Tuning a minibinder against a HicB family antitoxin

A phenylalanine on one of the target's strands lies at the heart of this binding site, met by side chains from two binder helices. The target is a bacterial HicB family antitoxin from a type II toxin-antitoxin system, and its partner is an 86-residue minibinder. Every structure and binding outcome described here is computed, not measured.

Target sequence: MQATLVYWEDGGWMVGKIKEIPGVFSQGETLDELLENISDAYRLMIEDEAAEVRADHREMVVAL

Starting binder: MSKKEEVIEKMKNRVEKYLEEGEPQEQLFLEDLGEVVKELGPEGGKIVSKIGTKSMKVVKGLPEKKKPRVLKELEEDLEELKRLLQ

Predicted structure:
Amino acid sequence: MQATLVYWEDGGWMVGKIKEIPGVFSQGETLDELLENISDAYRLMIEDEAAEVRADHREMVVAL
Amino acid sequence: MSKKEEVIEKMKNRVEKYLEEGEPQEQLFLEDLGEVVKELGPEGGKIVSKIGTKSMKVVKGLPEKKKPRVLKELEEDLEELKRLLQ
Repeated sequence: MQATLVYWEDGGWMVGKIKEIPGVFSQGETLDELLENISDAYRLMIEDEAAEVRADHREMVVAL
Repeated sequence: MSKKEEVIEKMKNRVEKYLEEGEPQEQLFLEDLGEVVKELGPEGGKIVSKIGTKSMKVVKGLPEKKKPRVLKELEEDLEELKRLLQ
């Protein structure tokens, strides 16, 4: 999945969210750390979705 | 009450309100996240991010059989947040 990161600085820390997916947000000291933590939040958000898929779905591996 | 305790109490109250009212408020977590990191460090910020994500999962309609697990995880995250007072 391609996604849009919206981020800003707050008191010397980066704070960000994924525009397309409510509930995926985090913080980091650097952009790399923010992206790592965002990826962790995304994995947490999609946990449990696999049980509710259509038989004709397709899958691909993406980086988040 | 210290600033750290005030921040933790605020997060606890937000979670309780979300679960009672069933209306996720991502914006409120985002507005507080800077203060959370300032008072509780980056570890606190990561915990609060998990709390926000899990709260929204519960409200967005997890299957009923999965809600008890996520609610227990939320309680554990709040306890972990409180440990940062030490």

That phenylalanine is target F25. The binder's helix 2 lies across it and the target strand residues W8, W13, K17, S26 and Q27. Helix 3 runs past the target loop at P22 and G23 to the helical residues L44 and M45, while helix 4 reaches target D48. All mutations are in the binder, and each mutant is built on the best design so far.

Mutant 1. P42A replaces a helix 3 proline that rests against target W13 and hydrogen bonds through its backbone to target Q27. According to the prediction, the binder becomes no better or worse at holding the target. Alanine keeps both contacts, suggesting that neither needs the proline ring. The starting design stays.

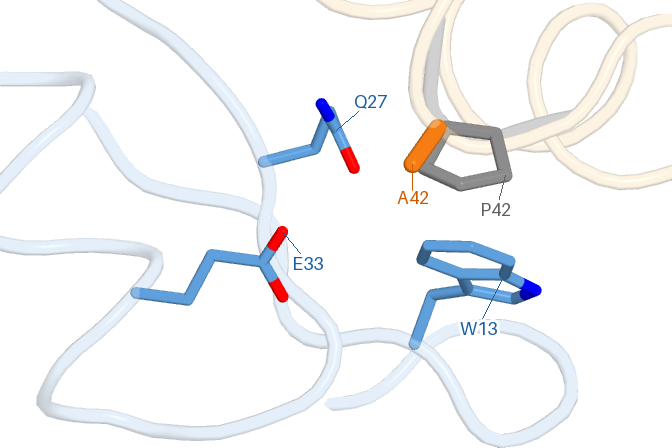
P42A near target W13 and Q27, with the old side chain gray, the new one orange and target residues blue. In every panel, a dashed line is a polar contact in that particular model; some don't hold up in repeat predictions, and the text doesn't count them.

Mutant 2. L30I changes a helix 2 leucine that touches target W8, K17 and F25. This variant seems, in the model, to bind about as strongly as the starting design. Isoleucine meets the same residues, as might be expected of an equally sized hydrophobe. Elsewhere, binder M56 gains contact with target M45, and binder E26 stops packing against target K17. The mutation is not kept.

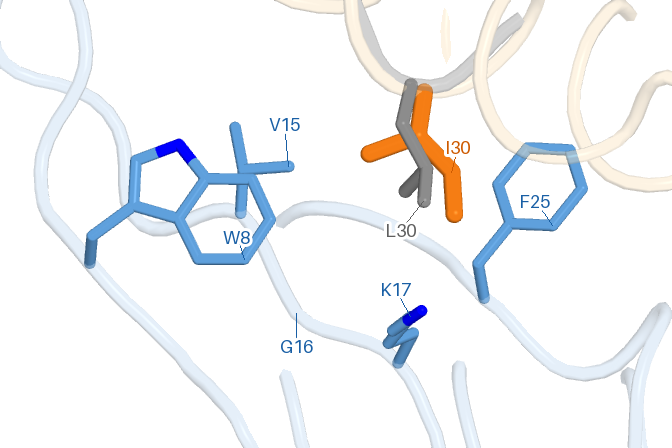
L30I among target W8, K17 and F25.

Mutant 3. K57Y alters a helix 3 lysine that hydrogen bonds to the target's L44 backbone, touches M45 and forms salt bridges with E47 and D48. The predicted affinity trails that of the starting design by a wide margin. The binder can no longer be placed reliably, so the tyrosine's contacts are unknown. Removing a positive charge beside an acidic loop is a plausible cause.

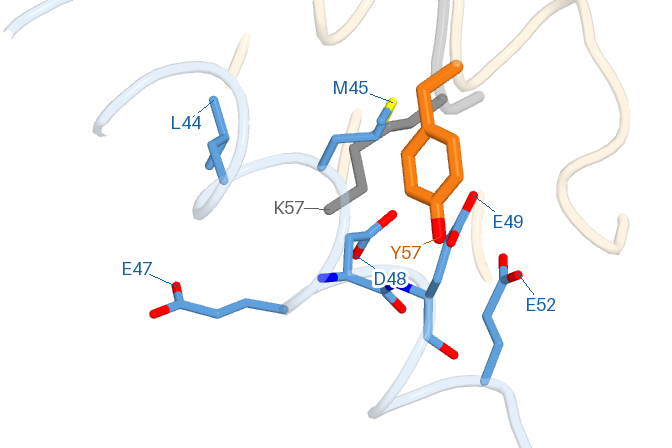
K57Y beside target L44, M45, E47 and D48.

Mutant 4. L30I and P42A return together with K54Y, which replaces a helix 3 lysine lying against target L44. For predicted binding, the combination is likely a wash. All three positions keep their partners, the shifts seen with L30I recur, and binder K57 adds a hydrogen bond to the target's M45 backbone. An extra contact need not mean a better design, and the starting sequence stays.

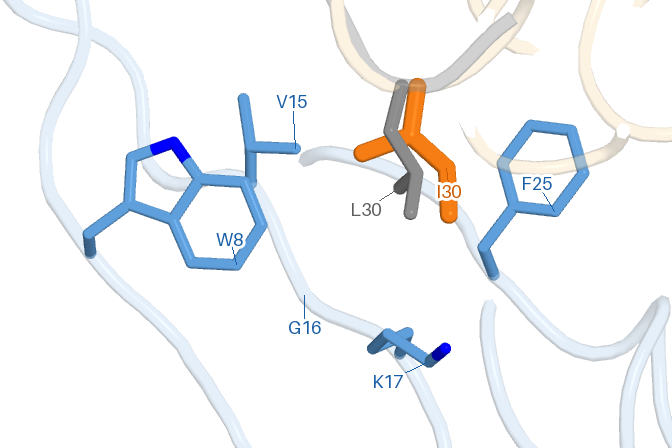
L30I, one mutation of this mutant, with target W8, K17 and F25.

Mutant 5. E26K, K46A and M56L come together. Binder E26, in helix 2, forms a salt bridge with target K17, hydrogen bonds to the G23 backbone and touches P22 and F25. In helix 3, K46 meets target N37, and M56 meets target P22 and G23. The prediction classes this mutant as strongly affinity-reducing, and no dependable binding arrangement emerges. Placing a lysine beside target K17 could cause repulsion, but the three effects cannot be separated.

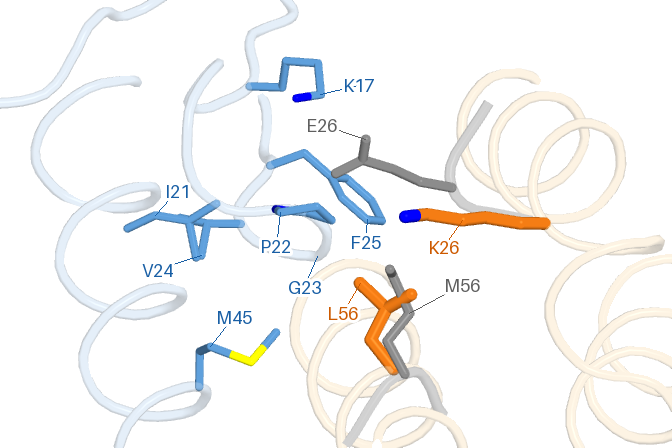
E26K and M56L laid onto the earlier design's pose, near target K17, P22, G23 and F25.

Mutant 6. T53I replaces a helix 3 threonine that hydrogen bonds to the target's G23 backbone and nestles against L44 and M45. The prediction is that the binder becomes worse at holding the target. Isoleucine keeps the packing and adds target A41, but loses the hydrogen bond. More hydrophobic contact apparently fails to make up for the missing hydroxyl.

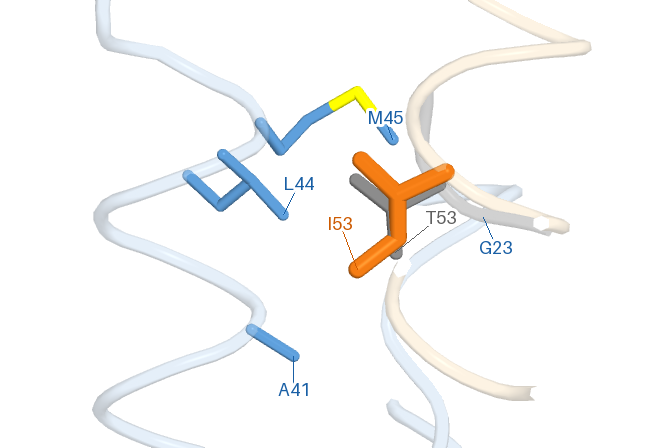
T53I among target G23, A41, L44 and M45.

Mutant 7. L33F, K46E and S49V span helices 2 and 3. Binder L33 lies along target F25, S26 and Q27, while K46 touches target N37. Binder S49 contacts target F25 and S26 and hydrogen bonds to the F25 backbone. In the model, this variant seems to bind less strongly than the starting design. F33 adds target V15, E46 only grazes target Q27, V49 loses the hydrogen bond, and binder E26 slips off target F25. Any of these changes may contribute.

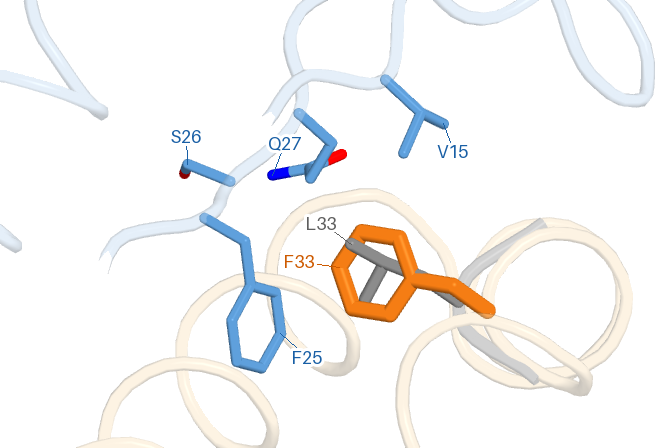
L33F with target V15, F25, S26 and Q27.

Mutant 8. G45L, G52H and K54W all enlarge helix 3 residues. The glycines just brush target Q27 and F25, respectively, and the lysine leans on target L44. The computed affinity falls far below that of the starting design, with no trustworthy placement of the binder. Glycines often let a helix approach its partner closely, so crowding is a reasonable guess, though no single mutation can be blamed.

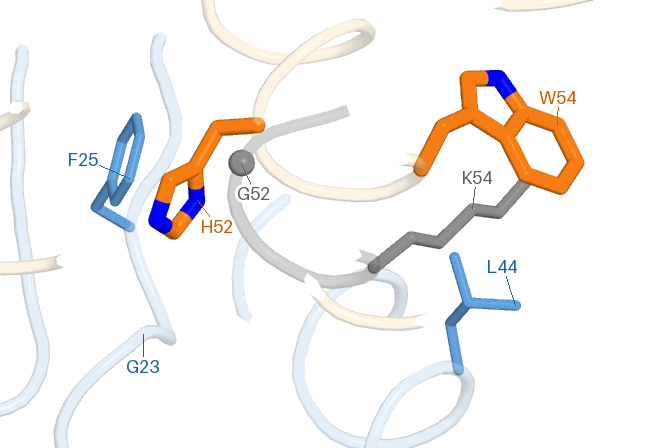
K54W and G52H near target G23, F25 and L44.

Mutant 9. F29M and L30I in helix 2 are joined by R69Q in helix 4. Binder F29 touches target F25, L30 touches target W8, K17 and F25, and R69 forms a salt bridge with target D48. The set is likely an improvement in predicted binding, and it becomes the best design so far. M29 and I30 keep their partners, while Q69 has no lasting target contact. Binder M56 gains target M45, and the binder's own Q27 hydrogen bonds to target K17 as binder E26 loses its packing and salt bridge there. Binder K66 also loses its hydrogen bond to the target's D48 backbone. Since L30I alone is neutral, the gain probably involves F29M, R69Q or the combination, but the contacts do not explain it.

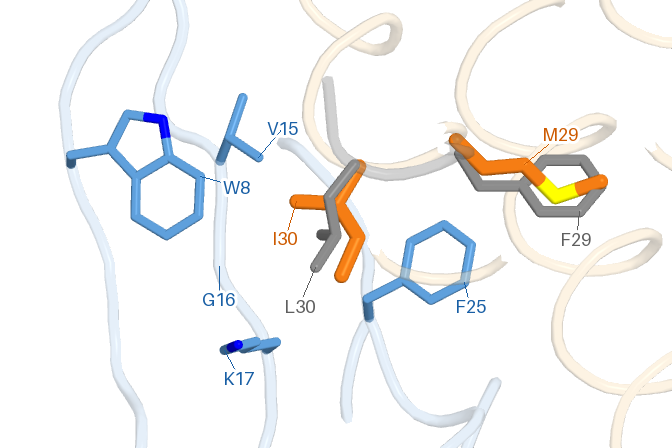
L30I and F29M beside target W8, K17 and F25.

Mutant 10. T53S removes a methyl group from the threonine that bonds to target G23 and touches L44 and M45. The mutant's predicted classification is strongly affinity-reducing. Serine keeps the hydrogen bond and adds another to the target's A41 backbone, but loses target M45. Together with T53I, this suggests that the position needs both the hydroxyl and the methyl of threonine.

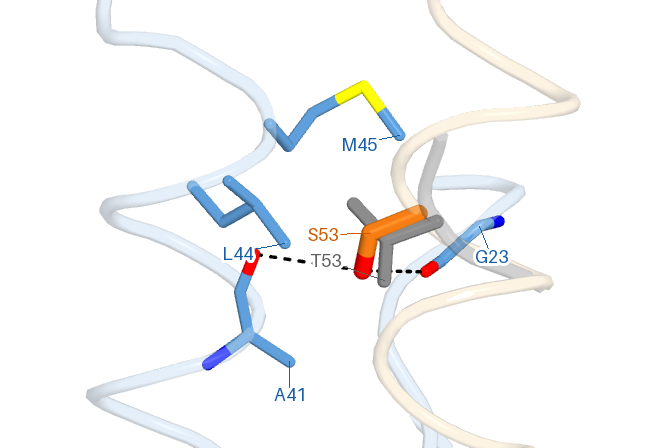
T53S among target G23, A41, L44 and M45.

Mutant 11. M56Y replaces the helix 3 methionine that now covers target P22, G23 and M45. According to the prediction, the binder holds the target about as well as before. Tyrosine covers the same residues, and binder S49 regains packing against target F25. The spot appears to accept a ring without rewarding it, and methionine stays.

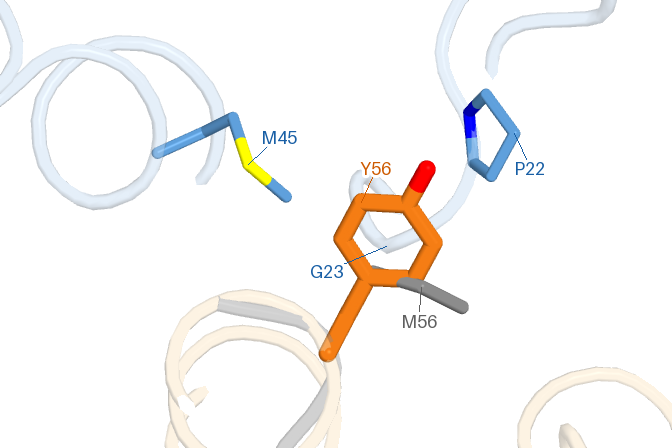
M56Y beside target P22, G23 and M45.

Mutant 12. P42I, G45P and S49V all lie in helix 3. Binder P42 meets target W13 and Q27, G45 skims target Q27, and S49 touches target S26 and bonds to the F25 backbone. This variant seems, by prediction, to bind far less strongly than the best design so far. Its position on the target is uncertain. A proline inside the helix may distort it, and valine lacks serine's hydroxyl, but neither effect is isolated.

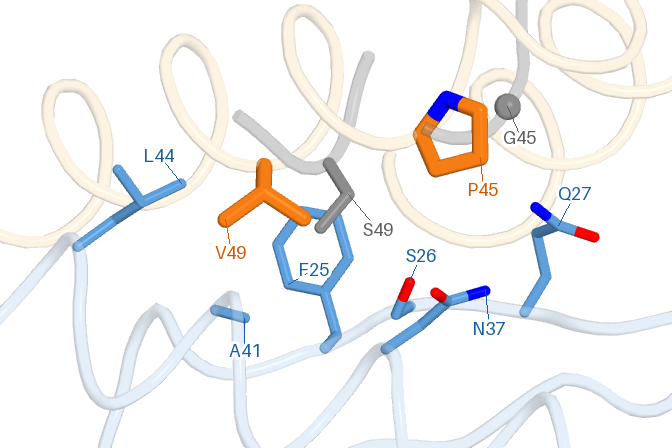
S49V and G45P near target F25, S26, Q27 and N37.

Mutant 13. E26R, V37I and L62F are combined. Binder E26 now touches target P22 and F25 and bonds to the G23 backbone. Binder V37, in helix 2, meets target W13 and Q27, while binder L62, in a loop, has no stable contact. The expected affinity trails far behind the best design so far, and the modelled complex is too uncertain to read. As with E26K, charge reversal at position 26 is a suspect, though again it has company.

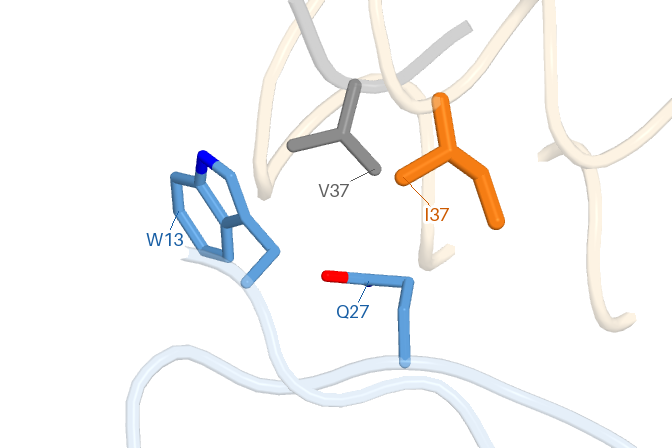
V37I laid onto the earlier design's pose, beside target W13 and Q27.

Mutant 14. G34I adds a side chain to a helix 2 glycine that scarcely reaches target D10. The computation makes this a likely improvement in binding, and it is carried forward. Isoleucine packs against target D10 and V15, apparently filling vacant space over the strands, while binder L33 gives up contact with V15. Binder E26 recovers its packing and salt bridge with target K17, and binder Q27 loses its hydrogen bond there.

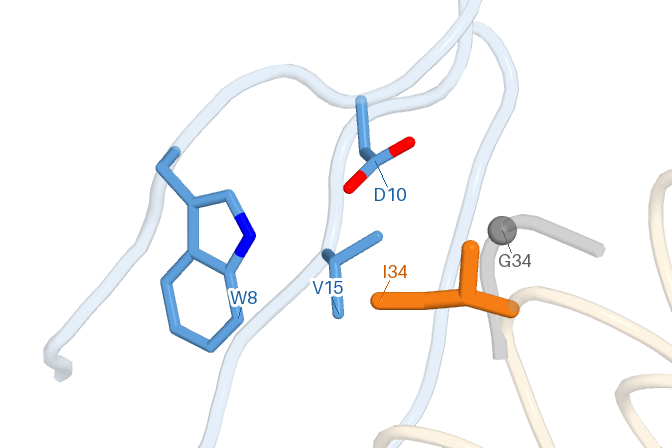
G34I with target W8, D10 and V15.

Mutant 15. L33F, now alone, enlarges the leucine lying along target F25, S26 and Q27. The prediction classes it as strongly affinity-reducing. Phenylalanine touches the same residues, but binder P42 loses its backbone hydrogen bond to target Q27. The ring may be too bulky to sit here without disturbing nearby contacts, which would also fit mutant 7.

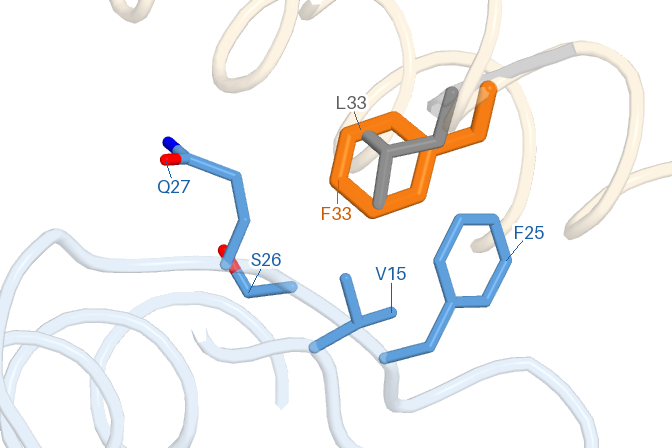
L33F beside target V15, F25, S26 and Q27.

Mutant 16. E26A trims the glutamate that pairs with target K17, bonds to the G23 backbone and touches P22 and F25. According to the prediction, the binder becomes far worse at holding the target. No convincing complex forms, and this time position 26 alone is responsible. Because mutant 9 improves without the salt bridge, the glutamate's value probably extends to its hydrogen bond and packing.

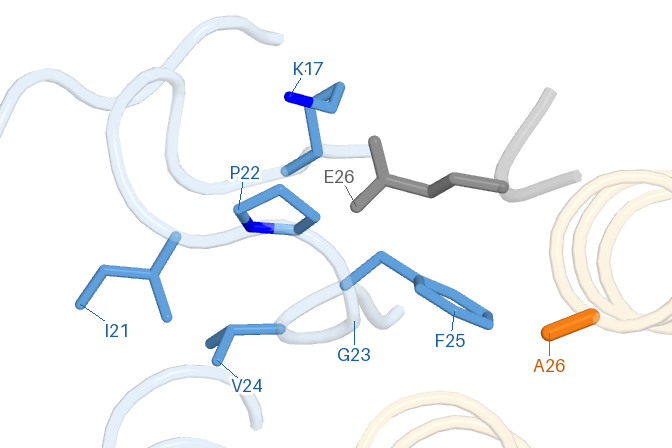
E26A laid onto the earlier design's pose, near target K17, P22, G23 and F25.

Mutant 17. E26Q, P42E and K50S change that same glutamate, the proline at target W13 and Q27, and a helix 3 lysine touching target L44. In the model, this variant seems to bind much less strongly than the best design so far. Its contacts cannot be assigned with confidence. Losing the carboxylate at position 26 fits the earlier results, although the other mutations may share the blame.

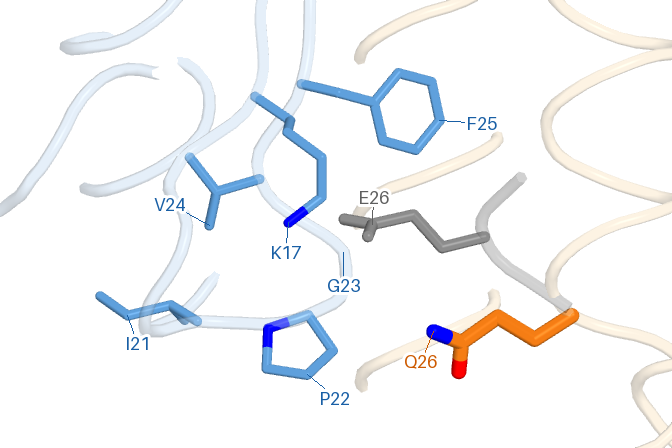
E26Q laid onto the earlier design's pose, near target K17, P22, G23 and F25.

Mutant 18. M56F puts another ring in place of the methionine over target P22, G23 and M45. The predicted affinity roughly equals that of the best design so far. Phenylalanine keeps target P22 and G23 but loses M45, suggesting that this last contact matters little at position 56. Methionine stays.

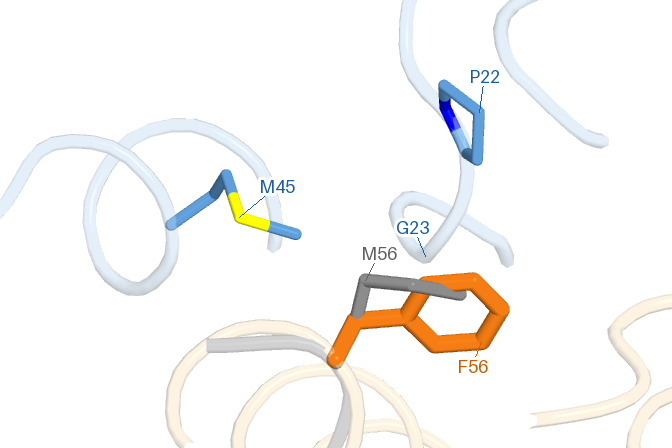
M56F beside target P22, G23 and M45.

The best design overall is mutant 14, which carries F29M, L30I, G34I and R69Q. It is predicted to bind far better than the starting design, with moderate confidence in the modelled interface.

Final binder: MSKKEEVIEKMKNRVEKYLEEGEPQEQLMIEDLIEVVKELGPEGGKIVSKIGTKSMKVVKGLPEKKKPQVLKELEEDLEELKRLLQ

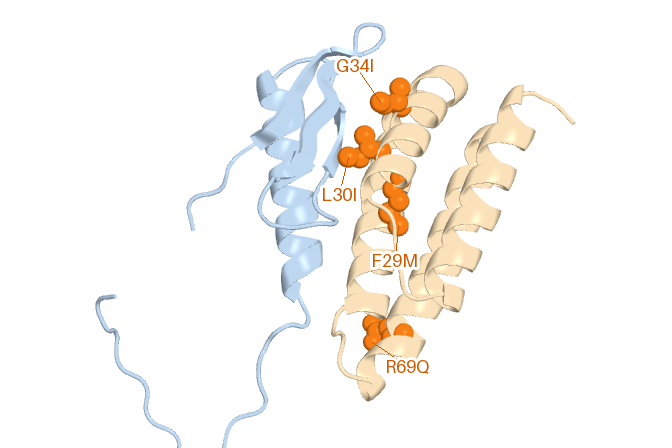
The final complex, with the target pale blue, the binder pale orange and the side chains that differ from the start as orange spheres.

Against this target, the predictions favor hydrophobic cover over the strands and polar groups that reach the target's backbone. In helix 2, binder M29, I30 and L33 surround target F25, I34 extends to target D10 and V15, and V37 meets target W13. Isoleucine is preferred to glycine at 34, and leucine to phenylalanine at 33. The clearest polar needs are glutamate at binder position 26, facing target K17 and G23; threonine at 53, between target G23 and M45; and lysine at 57, beside target D48, though only tyrosine is tried there. Binder position 42 tolerates alanine, and 54 and 56 tolerate tyrosine, with phenylalanine also accepted at 56. On the weaker evidence of combined mutations, the predictions also favor keeping binder S49 and avoiding bulky residues at G45 and G52 or proline at G45.